# Fitting a nanobody to a stress-response barrel protein

How can one binder suit a surface where oily side chains lie among charged and hydroxyl-bearing ones? Covering nonpolar groups is generally favorable, but a polar group stripped of its water needs a new partner. The helices and strand at this site on a stress-response A/B barrel domain-containing protein from Streptosporangiales pose that problem for a nanobody. All structures and outcomes here are computed, and none comes from an assay.

Target sequence: MIYHQVRLAMKPDAPEDQVQHALDLMRTLGEKLDVVEFFMVGRDFGGEFHYGAMYALKDIDAFRTYMYDPLHRQIDAIGLPLTANMISQDLTDDPDPEIGAKIAQVHTDRFSDHPELLGLVESLDAYEGSGVPTDDSKPQS

Starting nanobody: QLQLVESGGGLVQAGGSMRLSCAASRNIELMLVGWHRQAPGKQRELVAKILLDYKDYADSVKGRFTISRDNTKNTVYLQMNSLKVEDTAVYYCAALNFATFRRYWGQGTQVTVSS

In silico complex, binder last:
Amino acid sequence: MIYHQVRLAMKPDAPEDQVQHALDLMRTLGEKLDVVEFFMVGRDFGGEFHYGAMYALKDIDAFRTYMYDPLHRQIDAIGLPLTANMISQDLTDDPDPEIGAKIAQVHTDRFSDHPELLGLVESLDAYEGSGVPTDDSKPQS
Amino acid sequence: QLQLVESGGGLVQAGGSMRLSCAASRNIELMLVGWHRQAPGKQRELVAKILLDYKDYADSVKGRFTISRDNTKNTVYLQMNSLKVEDTAVYYCAALNFATFRRYWGQGTQVTVSS
């Protein structure tokens, strides 16, 4: 199994109706695809993120099918402009020693095959990722 | 944890050339790597980016700057030709992991173009 997880912090000025529409498309993606064993789309509490999703995929081939679905690309086109910060994580119990490299390759191939998504990722540059310190008075932050 | 170290900056006369290097502590072959710059009193801007064989440039540097990489050295380069005074900035290397959406920044290297 590969468990694809995302956590999303929305821009303060993101219209609520557009945010909810993007979340509904994420639910539709999980309902549409036979390769999705189960999924959730919901709220995130206790930190800087507002929403999260998880999609459970049987193997690397199912993961590739999910990642390449045109609705996934549409969700990125609608959702990335609304997003201040996002993190993604892939958890797996697959014993293949190459599984991490295969997962990374699918992510990279998807963006390489659809370079218009690179411009949307640049829309996140003004709202830096969670790994970038924003308080220079705390060198460890 | 990924560390990025820029080098190759310094003082150059207008019309000159300079090559910047971004050395990574880990393999960055599958990452989106970009060169950004920030001039005094201006916002940081993307100058060039590379992903696998895909390359793209800001209009202000197209035809003058070339991004490239050597995966055996975990290094990305910015070749800057026909330098202009307006190219004076701190140049930052950044890498984005598409699996995590984590972005990593170098400390920057100063480029100063004198007339």
């Amino acid at each position: 199994m590969i468990y694809h997880q995302v956590r999303l912090a929305m821009k303060p000025d993101a219209p609520e109706d557009q945010v909810q529409h993007a979340l509904d498309l994420m639910r539709t993606l999980g309902e549409k695809l036979d390769v999705v064993e189960f999924f959730m789309v919901g709220r995130d509490f206790g930190g800087e993120f507002h929403y999260g999703a998880m999609y459970a995929l049987k193997d690397i081939d199912a993961f590739r099918t999910y990642m390449y679905d045109p609705l996934h690309r549409q969700i990125d086109a609608i959702g990335l402009p609304l997003t201040a910060n996002m993190i993604s994580q892939d958890l797996t119990d697959d014993p293949d020693p190459e599984i991490g490299a295969k997962i990374a390759q699918v992510h990279t191939d998807r963006f390489s095959d659809h370079p218009e998504l690179l411009g949307l990722v640049e829309s996140l540059d003004a709202y830096e990722g969670s790994g970038v310190p924003t308080d220079d008075s705390k060198p460890q932050s | 944890q990924l560390q990025l170290v820029e080098s190759g900056g310094g003082l150059v006369q207008a019309g000159g050339s300079m090559r910047l290097s971004c050395a990574a502590s880990r393999n960055i072959e599958l990452m989106l790597v970009g060169w950004h710059r920030q001039a005094p009193g201006k916002q940081r801007e993307l100058v060039a980016k590379i992903l696998l064989d895909y390359k793209d440039y800001a209009d202000s540097v197209k035809g003058r700057f070339t991004i490239s990489r050597d995966n055996t050295k975990n290094t990305v380069y910015l070749q800057m030709n026909s330098l202009k005074v307006e190219d004076t900035a701190v140049y930052y290397c950044a890498a984005l992991n598409f699996a995590t959406f984590r972005r990593y920044w170098g400390q920057g290297t100063q480029v100063t173009v004198s007339s």

Residues are numbered sequentially along each chain, without an antibody numbering scheme. Each variant is made from, and compared with, the current lead, which at first is the starting nanobody.

## CDR3 and CDR1 at the strand and helices

The replacement F98N puts an amide in the binder's CDR3, where a phenyl ring rests against target H107, F111 and L118. Does predicted binding improve?

No, it is predicted to decline. N98 still meets target H107 and F111 and hydrogen-bonds to T108, but loses L118 and the backbone bond to H107. Binder T100 also loses its backbone pairing with target S88. One new hydrogen bond probably cannot repay these losses.

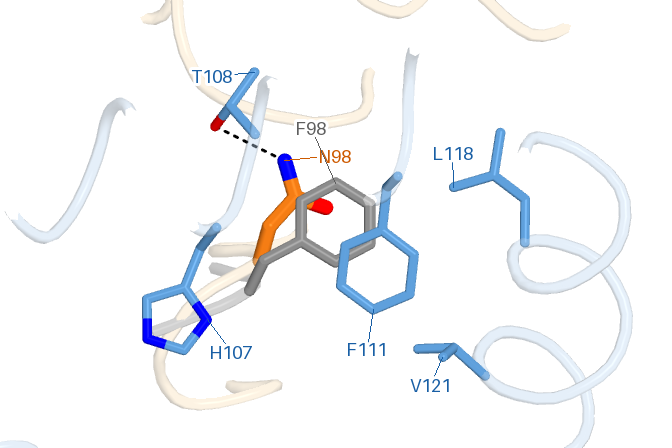
F98N beside target H107, T108, F111, L118 and V121, with the old side chain gray, the new one orange and target residues blue. The close-ups each come from a single predicted structure, whose polar contacts are dashed; the discussion ignores those that don't recur across predictions.

In CDR1, binder L30 lies against target A104, Q105 and T108. In CDR3, A99 touches target H107 and hydrogen-bonds through its backbone to S88. Is it true that L30F with A99N would impair recognition?

True, modelled recognition is impaired. F30 keeps the leucine's partners, while N99 keeps the alanine's and adds a hydrogen bond to target D90. These contacts do not explain the decline, and neither replacement can be blamed alone.

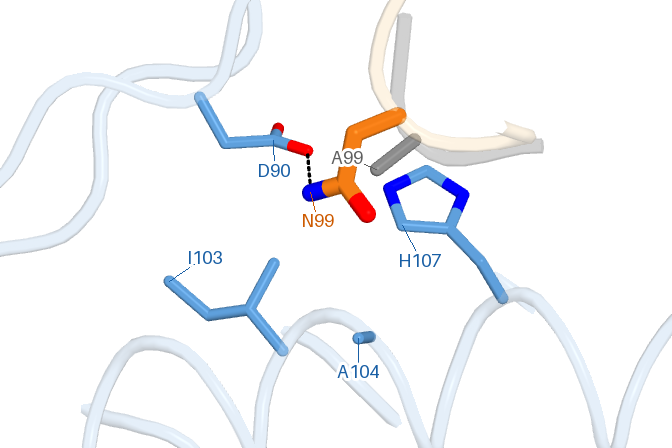
A99N with target D90, I103, A104 and H107.

Binder L96, in CDR3, leans on target V121. Does the L96Q variant bind more tightly than the current lead?

No, it is expected to bind less tightly. Q96 only grazes target V121 and A126. Binder F98 picks up V121, but binder A99 leaves target H107, and the backbone pairing of binder T100 with target S88 disappears. A nonpolar side chain here may help position the loop.

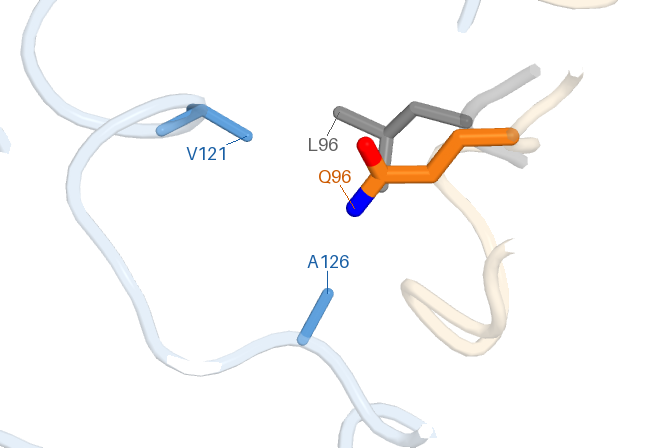
L96Q with target V121 and A126.

## CDR2 and CDR3 around target F111

Binder L52, in CDR2, touches target T108, while F101, in CDR3, contacts target M86, S88, F111 and V121. Does combining L52R with F101L improve binding?

Yes, predicted binding improves, and this variant becomes the current lead. R52 forms a salt bridge with target D109 and rests against S112. The smaller L101 retains target M86 and S88. The new charge pair is a plausible source of the gain, although this variant cannot separate the two replacements.

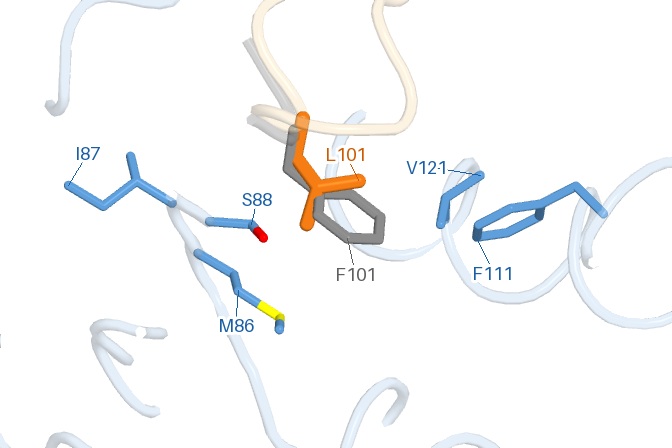
F101L with target M86, I87, S88, F111 and V121.

Binder L51, in CDR2, nestles among target F111, S112 and L118. Would L51F impair recognition?

It would, and the predicted loss is large. F51 keeps those partners and adds target T108, but binder L30 loses target A104 and binder L101 loses target S88. The ring may be too bulky, gaining local contact while unseating the other loops.

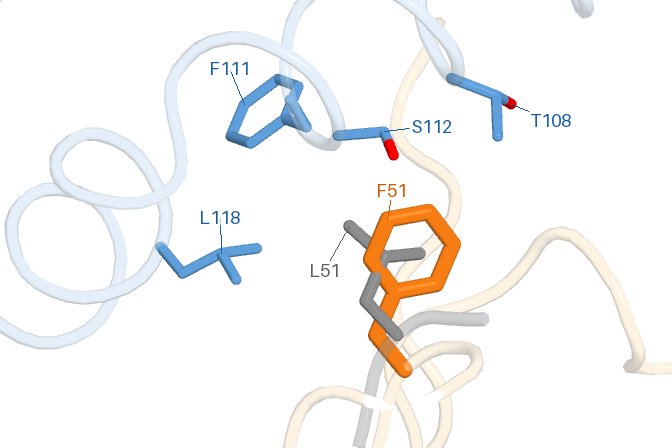
L51F with target T108, F111, S112 and L118.

L51I swaps the same leucine, with its hold on target F111, S112 and L118, for an isomer. Does this variant bind more tightly?

No, the prediction is for weaker binding. The nanobody shifts, and I51 meets target T108 and F111 while giving up S112 and L118. Isoleucine branches closer to the backbone, so shape seems to matter even when size and oiliness are conserved.

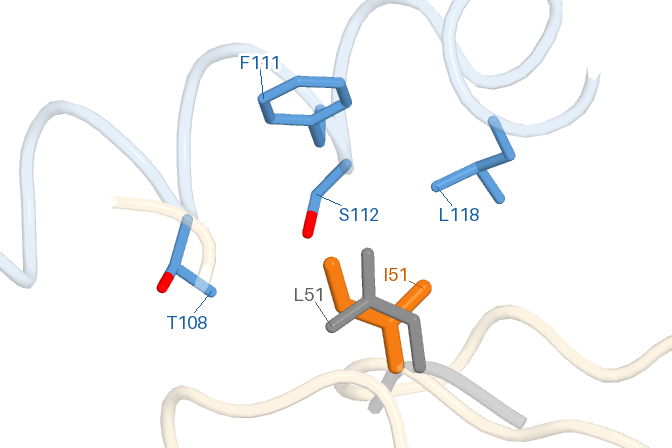
L51I with target T108, F111, S112 and L118.

In the current lead, binder F98 touches target H107, T108, F111 and L118. Is binding improved by F98L?

Yes, computed binding improves, and F98L is carried forward with L52R and F101L. The pose changes, L98 keeps only target F111, and binder L51 loses target S112. Those lost contacts do not account for a gain. Perhaps leucine lets the loop settle more comfortably while preserving the nonpolar character that asparagine lacks.

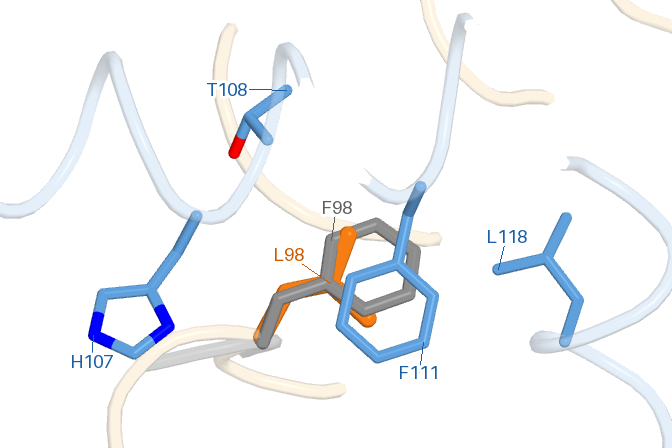
F98L with target H107, T108, F111 and L118.

## The loops along the helical surface

Binder M31, in CDR1, has no consistent target partner. Binder R52 now lies against target T108 and D109, with a salt bridge to D109 and a hydrogen bond to S112. Is it true that M31E with R52L would impair recognition?

Not true: predicted recognition stays steady, and the current lead is kept. E31 finds no lasting contact, and L52 touches only target T108. In a shifted pose, binder L51 gains target T108 and S112, and binder R103 pairs backbones with target Y127. These gains may offset the missing salt bridge, though an effect of M31E cannot be excluded.

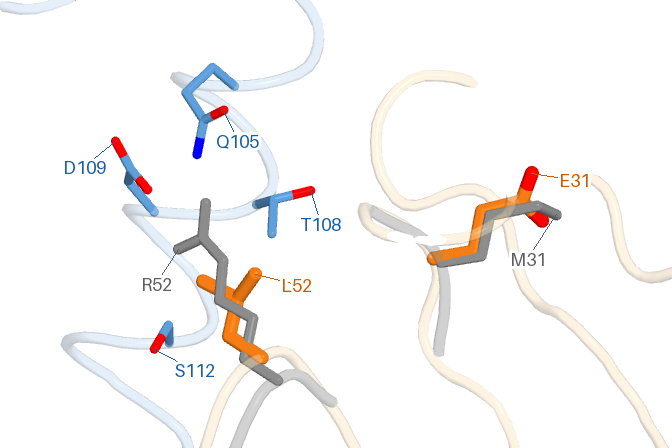
R52L and M31E with target Q105, T108, D109 and S112.

L51R brings a charge to the binder position that now contacts target F111 and L118. Does this variant hold the target more tightly?

No, far less tightly, according to the prediction. R51 hydrogen-bonds to target S112 and the backbone of T108 but abandons both nonpolar partners. Binder L30 also loses target A104, Q105 and its backbone bond to T108. A long, charged side chain appears ill suited to this oily patch.

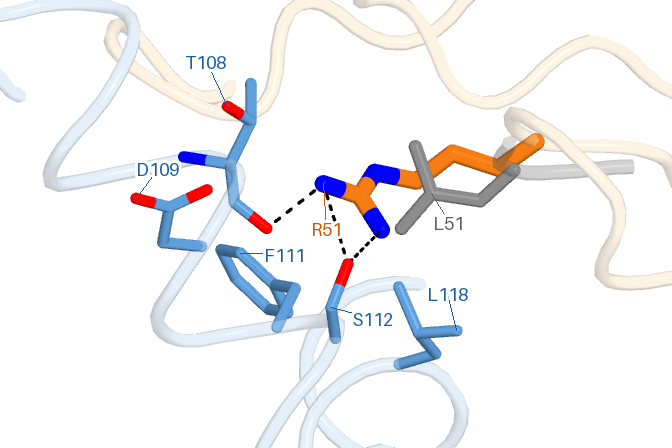
L51R with target T108, D109, F111, S112 and L118.

Binder L96 only brushes target V121 in the current lead. Does L96E improve binding?

No, modelled binding declines. E96 makes equally faint contact with V121, the nanobody moves, and binder L51 regains target S112. The contacts offer little explanation. Since glutamine also fares worse here, leucine may be supporting the loop, and a carboxylate might additionally be repelled by target E122.

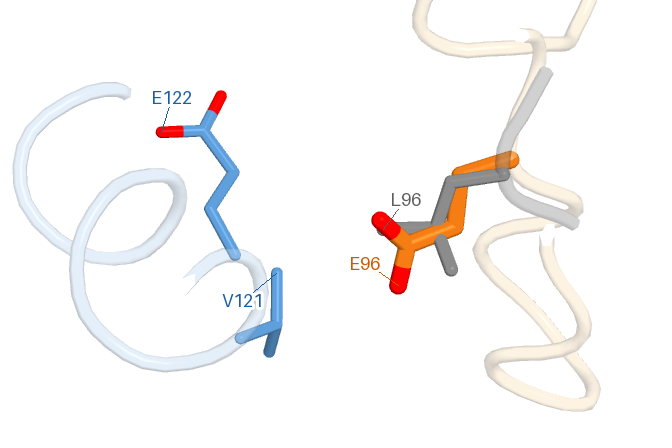
L96E with target V121 and E122.

Binder L32, in CDR1, rests on target L118 and E122, while binder R52 engages target T108, D109 and S112. Would L32Q with R52T harm recognition?

Yes, predicted recognition suffers greatly. The pose alters, and Q32 hydrogen-bonds to target E122 but leaves L118. T52 merely skims target T108 and S112, and binder L101 loses target S88. Giving up a nonpolar contact and a salt bridge together is probably costly, but each replacement's share is unknown.

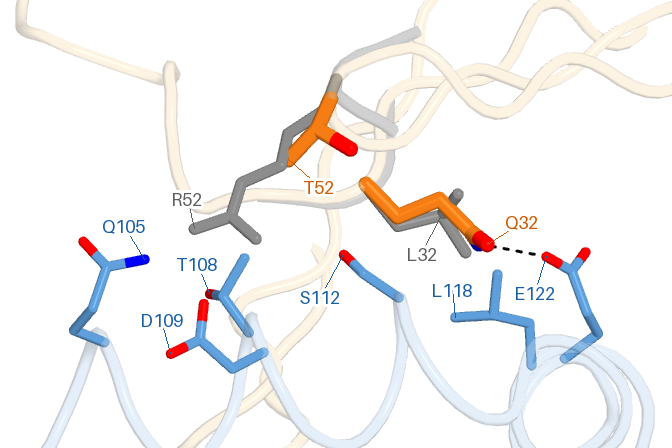
R52T and L32Q with target Q105, T108, D109, S112, L118 and E122.

## CDR3 beside target M86

Binder L101 spans target M86, S88 and V121. Does the L101Y variant bind more tightly than the current lead?

No, it is predicted to bind about as tightly, so leucine stays. With some repositioning of the nanobody, Y101 keeps those partners and reaches target F111 and L124. There seems to be room for a ring here, but little reward for filling it.

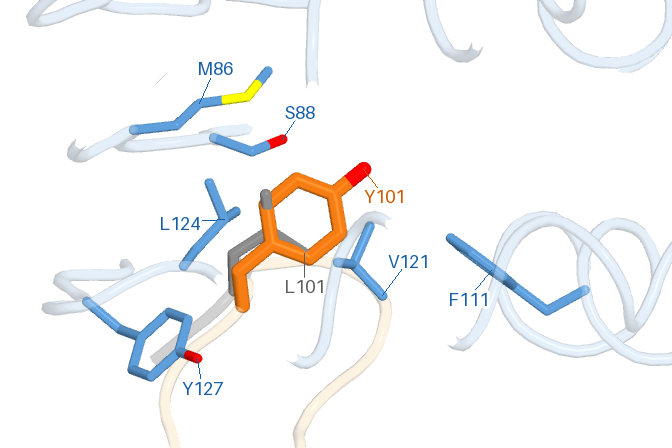
L101Y with target M86, S88, F111, V121, L124 and Y127.

## CDR2 beside target D109

R52S puts a short hydroxyl-bearing side chain in place of the binder arginine that reaches target T108, D109 and S112. Does binding improve?

No, computed binding declines. S52 scarcely reaches target T108 and S112. Binder L51 gains target T108, and binder framework residues R44 and Y92 meet target P139, but these additions apparently cannot replace the arginine's salt bridge, hydrogen bond and packing.

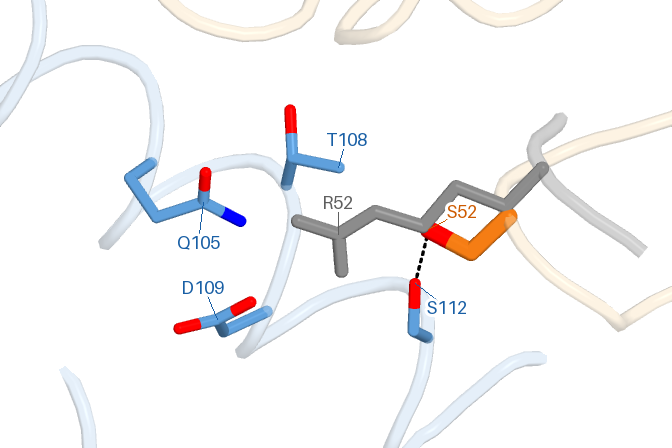
R52S with target Q105, T108, D109 and S112.

R52A trims the same arginine, bonded to target D109 and S112, to a methyl group. Is it true that recognition would suffer?

True, it is expected to suffer. A52 only grazes target S112, while the pose shifts and binder L51 gains target T108. Polar serine and nonpolar alanine both fall short, suggesting that arginine's reach, its charge or both are useful.

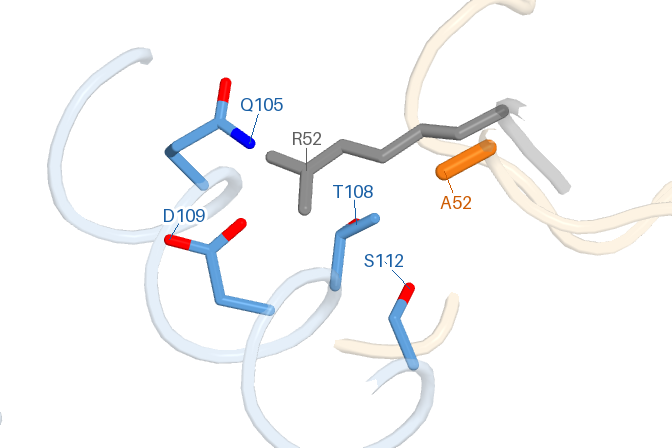
R52A with target Q105, T108, D109 and S112.

## CDR1 and CDR3 around target T108

Binder L30 contacts target A104, Q105 and T108, and binder L98 rests on target F111. Does a variant carrying L30F and L98Q bind more tightly?

No, its predicted binding is far weaker. In an altered pose, F30 keeps target A104 and T108 but loses Q105, while Q98 still meets target F111. Covering an amide without a hydrogen-bonding partner may be costly, but L30F could also contribute.

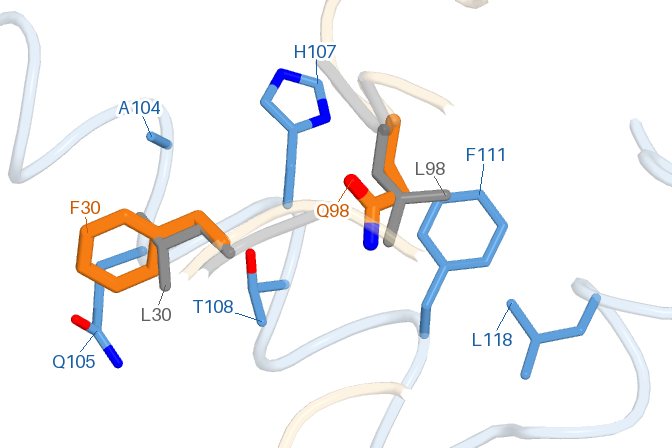
L30F and L98Q with target A104, Q105, H107, T108, F111 and L118.

L98W places a double ring where the binder's leucine meets target F111. Does this improve binding?

No, predicted binding falls sharply. No reliable pose emerges, so the new contacts cannot be described. With leucine favored over phenylalanine here, excess bulk is a reasonable guess.

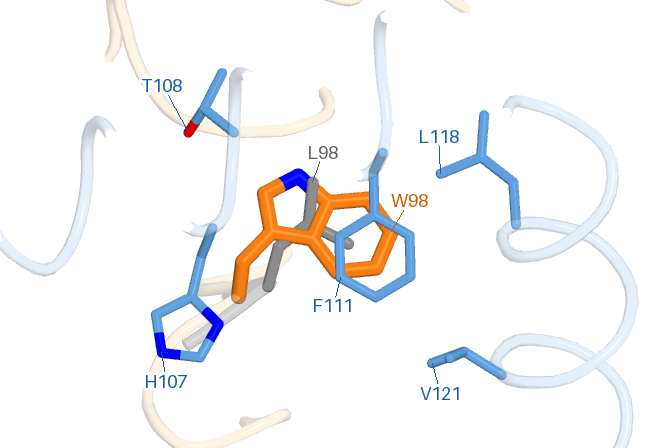
L98W with target H107, T108, F111, L118 and V121.

## The margins of CDR1 and CDR2

Neither binder M31 nor binder D53 touches the target consistently. Would M31F with D53E impair recognition?

It would not: modelled recognition holds steady, and the current lead is retained. F31 and E53 likewise make no persistent contact, which probably explains why the pair is tolerated.

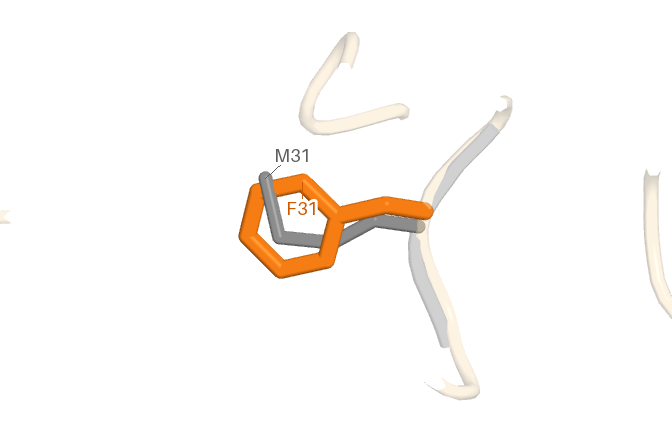
M31F, with no target residue near enough to be drawn.

## The whole interface

The best design overall carries L52R, F98L and F101L, and is predicted to bind far better than the starting nanobody, with a confidently modelled interface.

Final sequence: QLQLVESGGGLVQAGGSMRLSCAASRNIELMLVGWHRQAPGKQRELVAKILRDYKDYADSVKGRFTISRDNTKNTVYLQMNSLKVEDTAVYYCAALNLATLRRYWGQGTQVTVSS

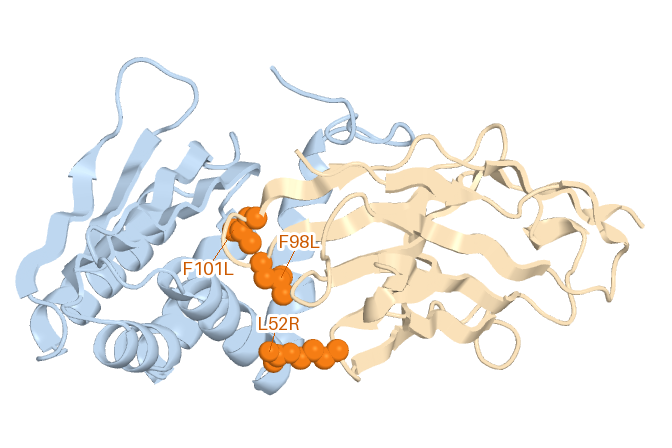
The final complex, with the target pale blue, the binder pale orange and side chains that differ from the start as orange spheres.

The predictions favor a nonpolar center of moderate size. Leucine is the preferred side chain among those tried at binder positions 51 and 98, both against target F111. Binder L32 and Y54 join L51 around target L118. Binder position 101 accepts leucine or tyrosine beside target M86 and V121, and position 96 favors leucine over glutamine or glutamate despite little direct contact.

Around that center, the predictions favor arginine at binder position 52, reaching target D109 and S112, although leucine paired with M31E does about as well. Binder K49 and R103 form salt bridges with target E122 and D125, and binder W105 touches target P133, but no variant tests their importance. Backbone hydrogen bonds link binder L30 to target T108 and binder A99 to target S88.

In the binder, the predictions argue against a ring, a charge or branching near the backbone at 51, amides or tryptophan at 98, polar side chains at 96, and short ones at 52. They favor a fit that keeps all the loops well seated, and added contacts at one position do not ensure that.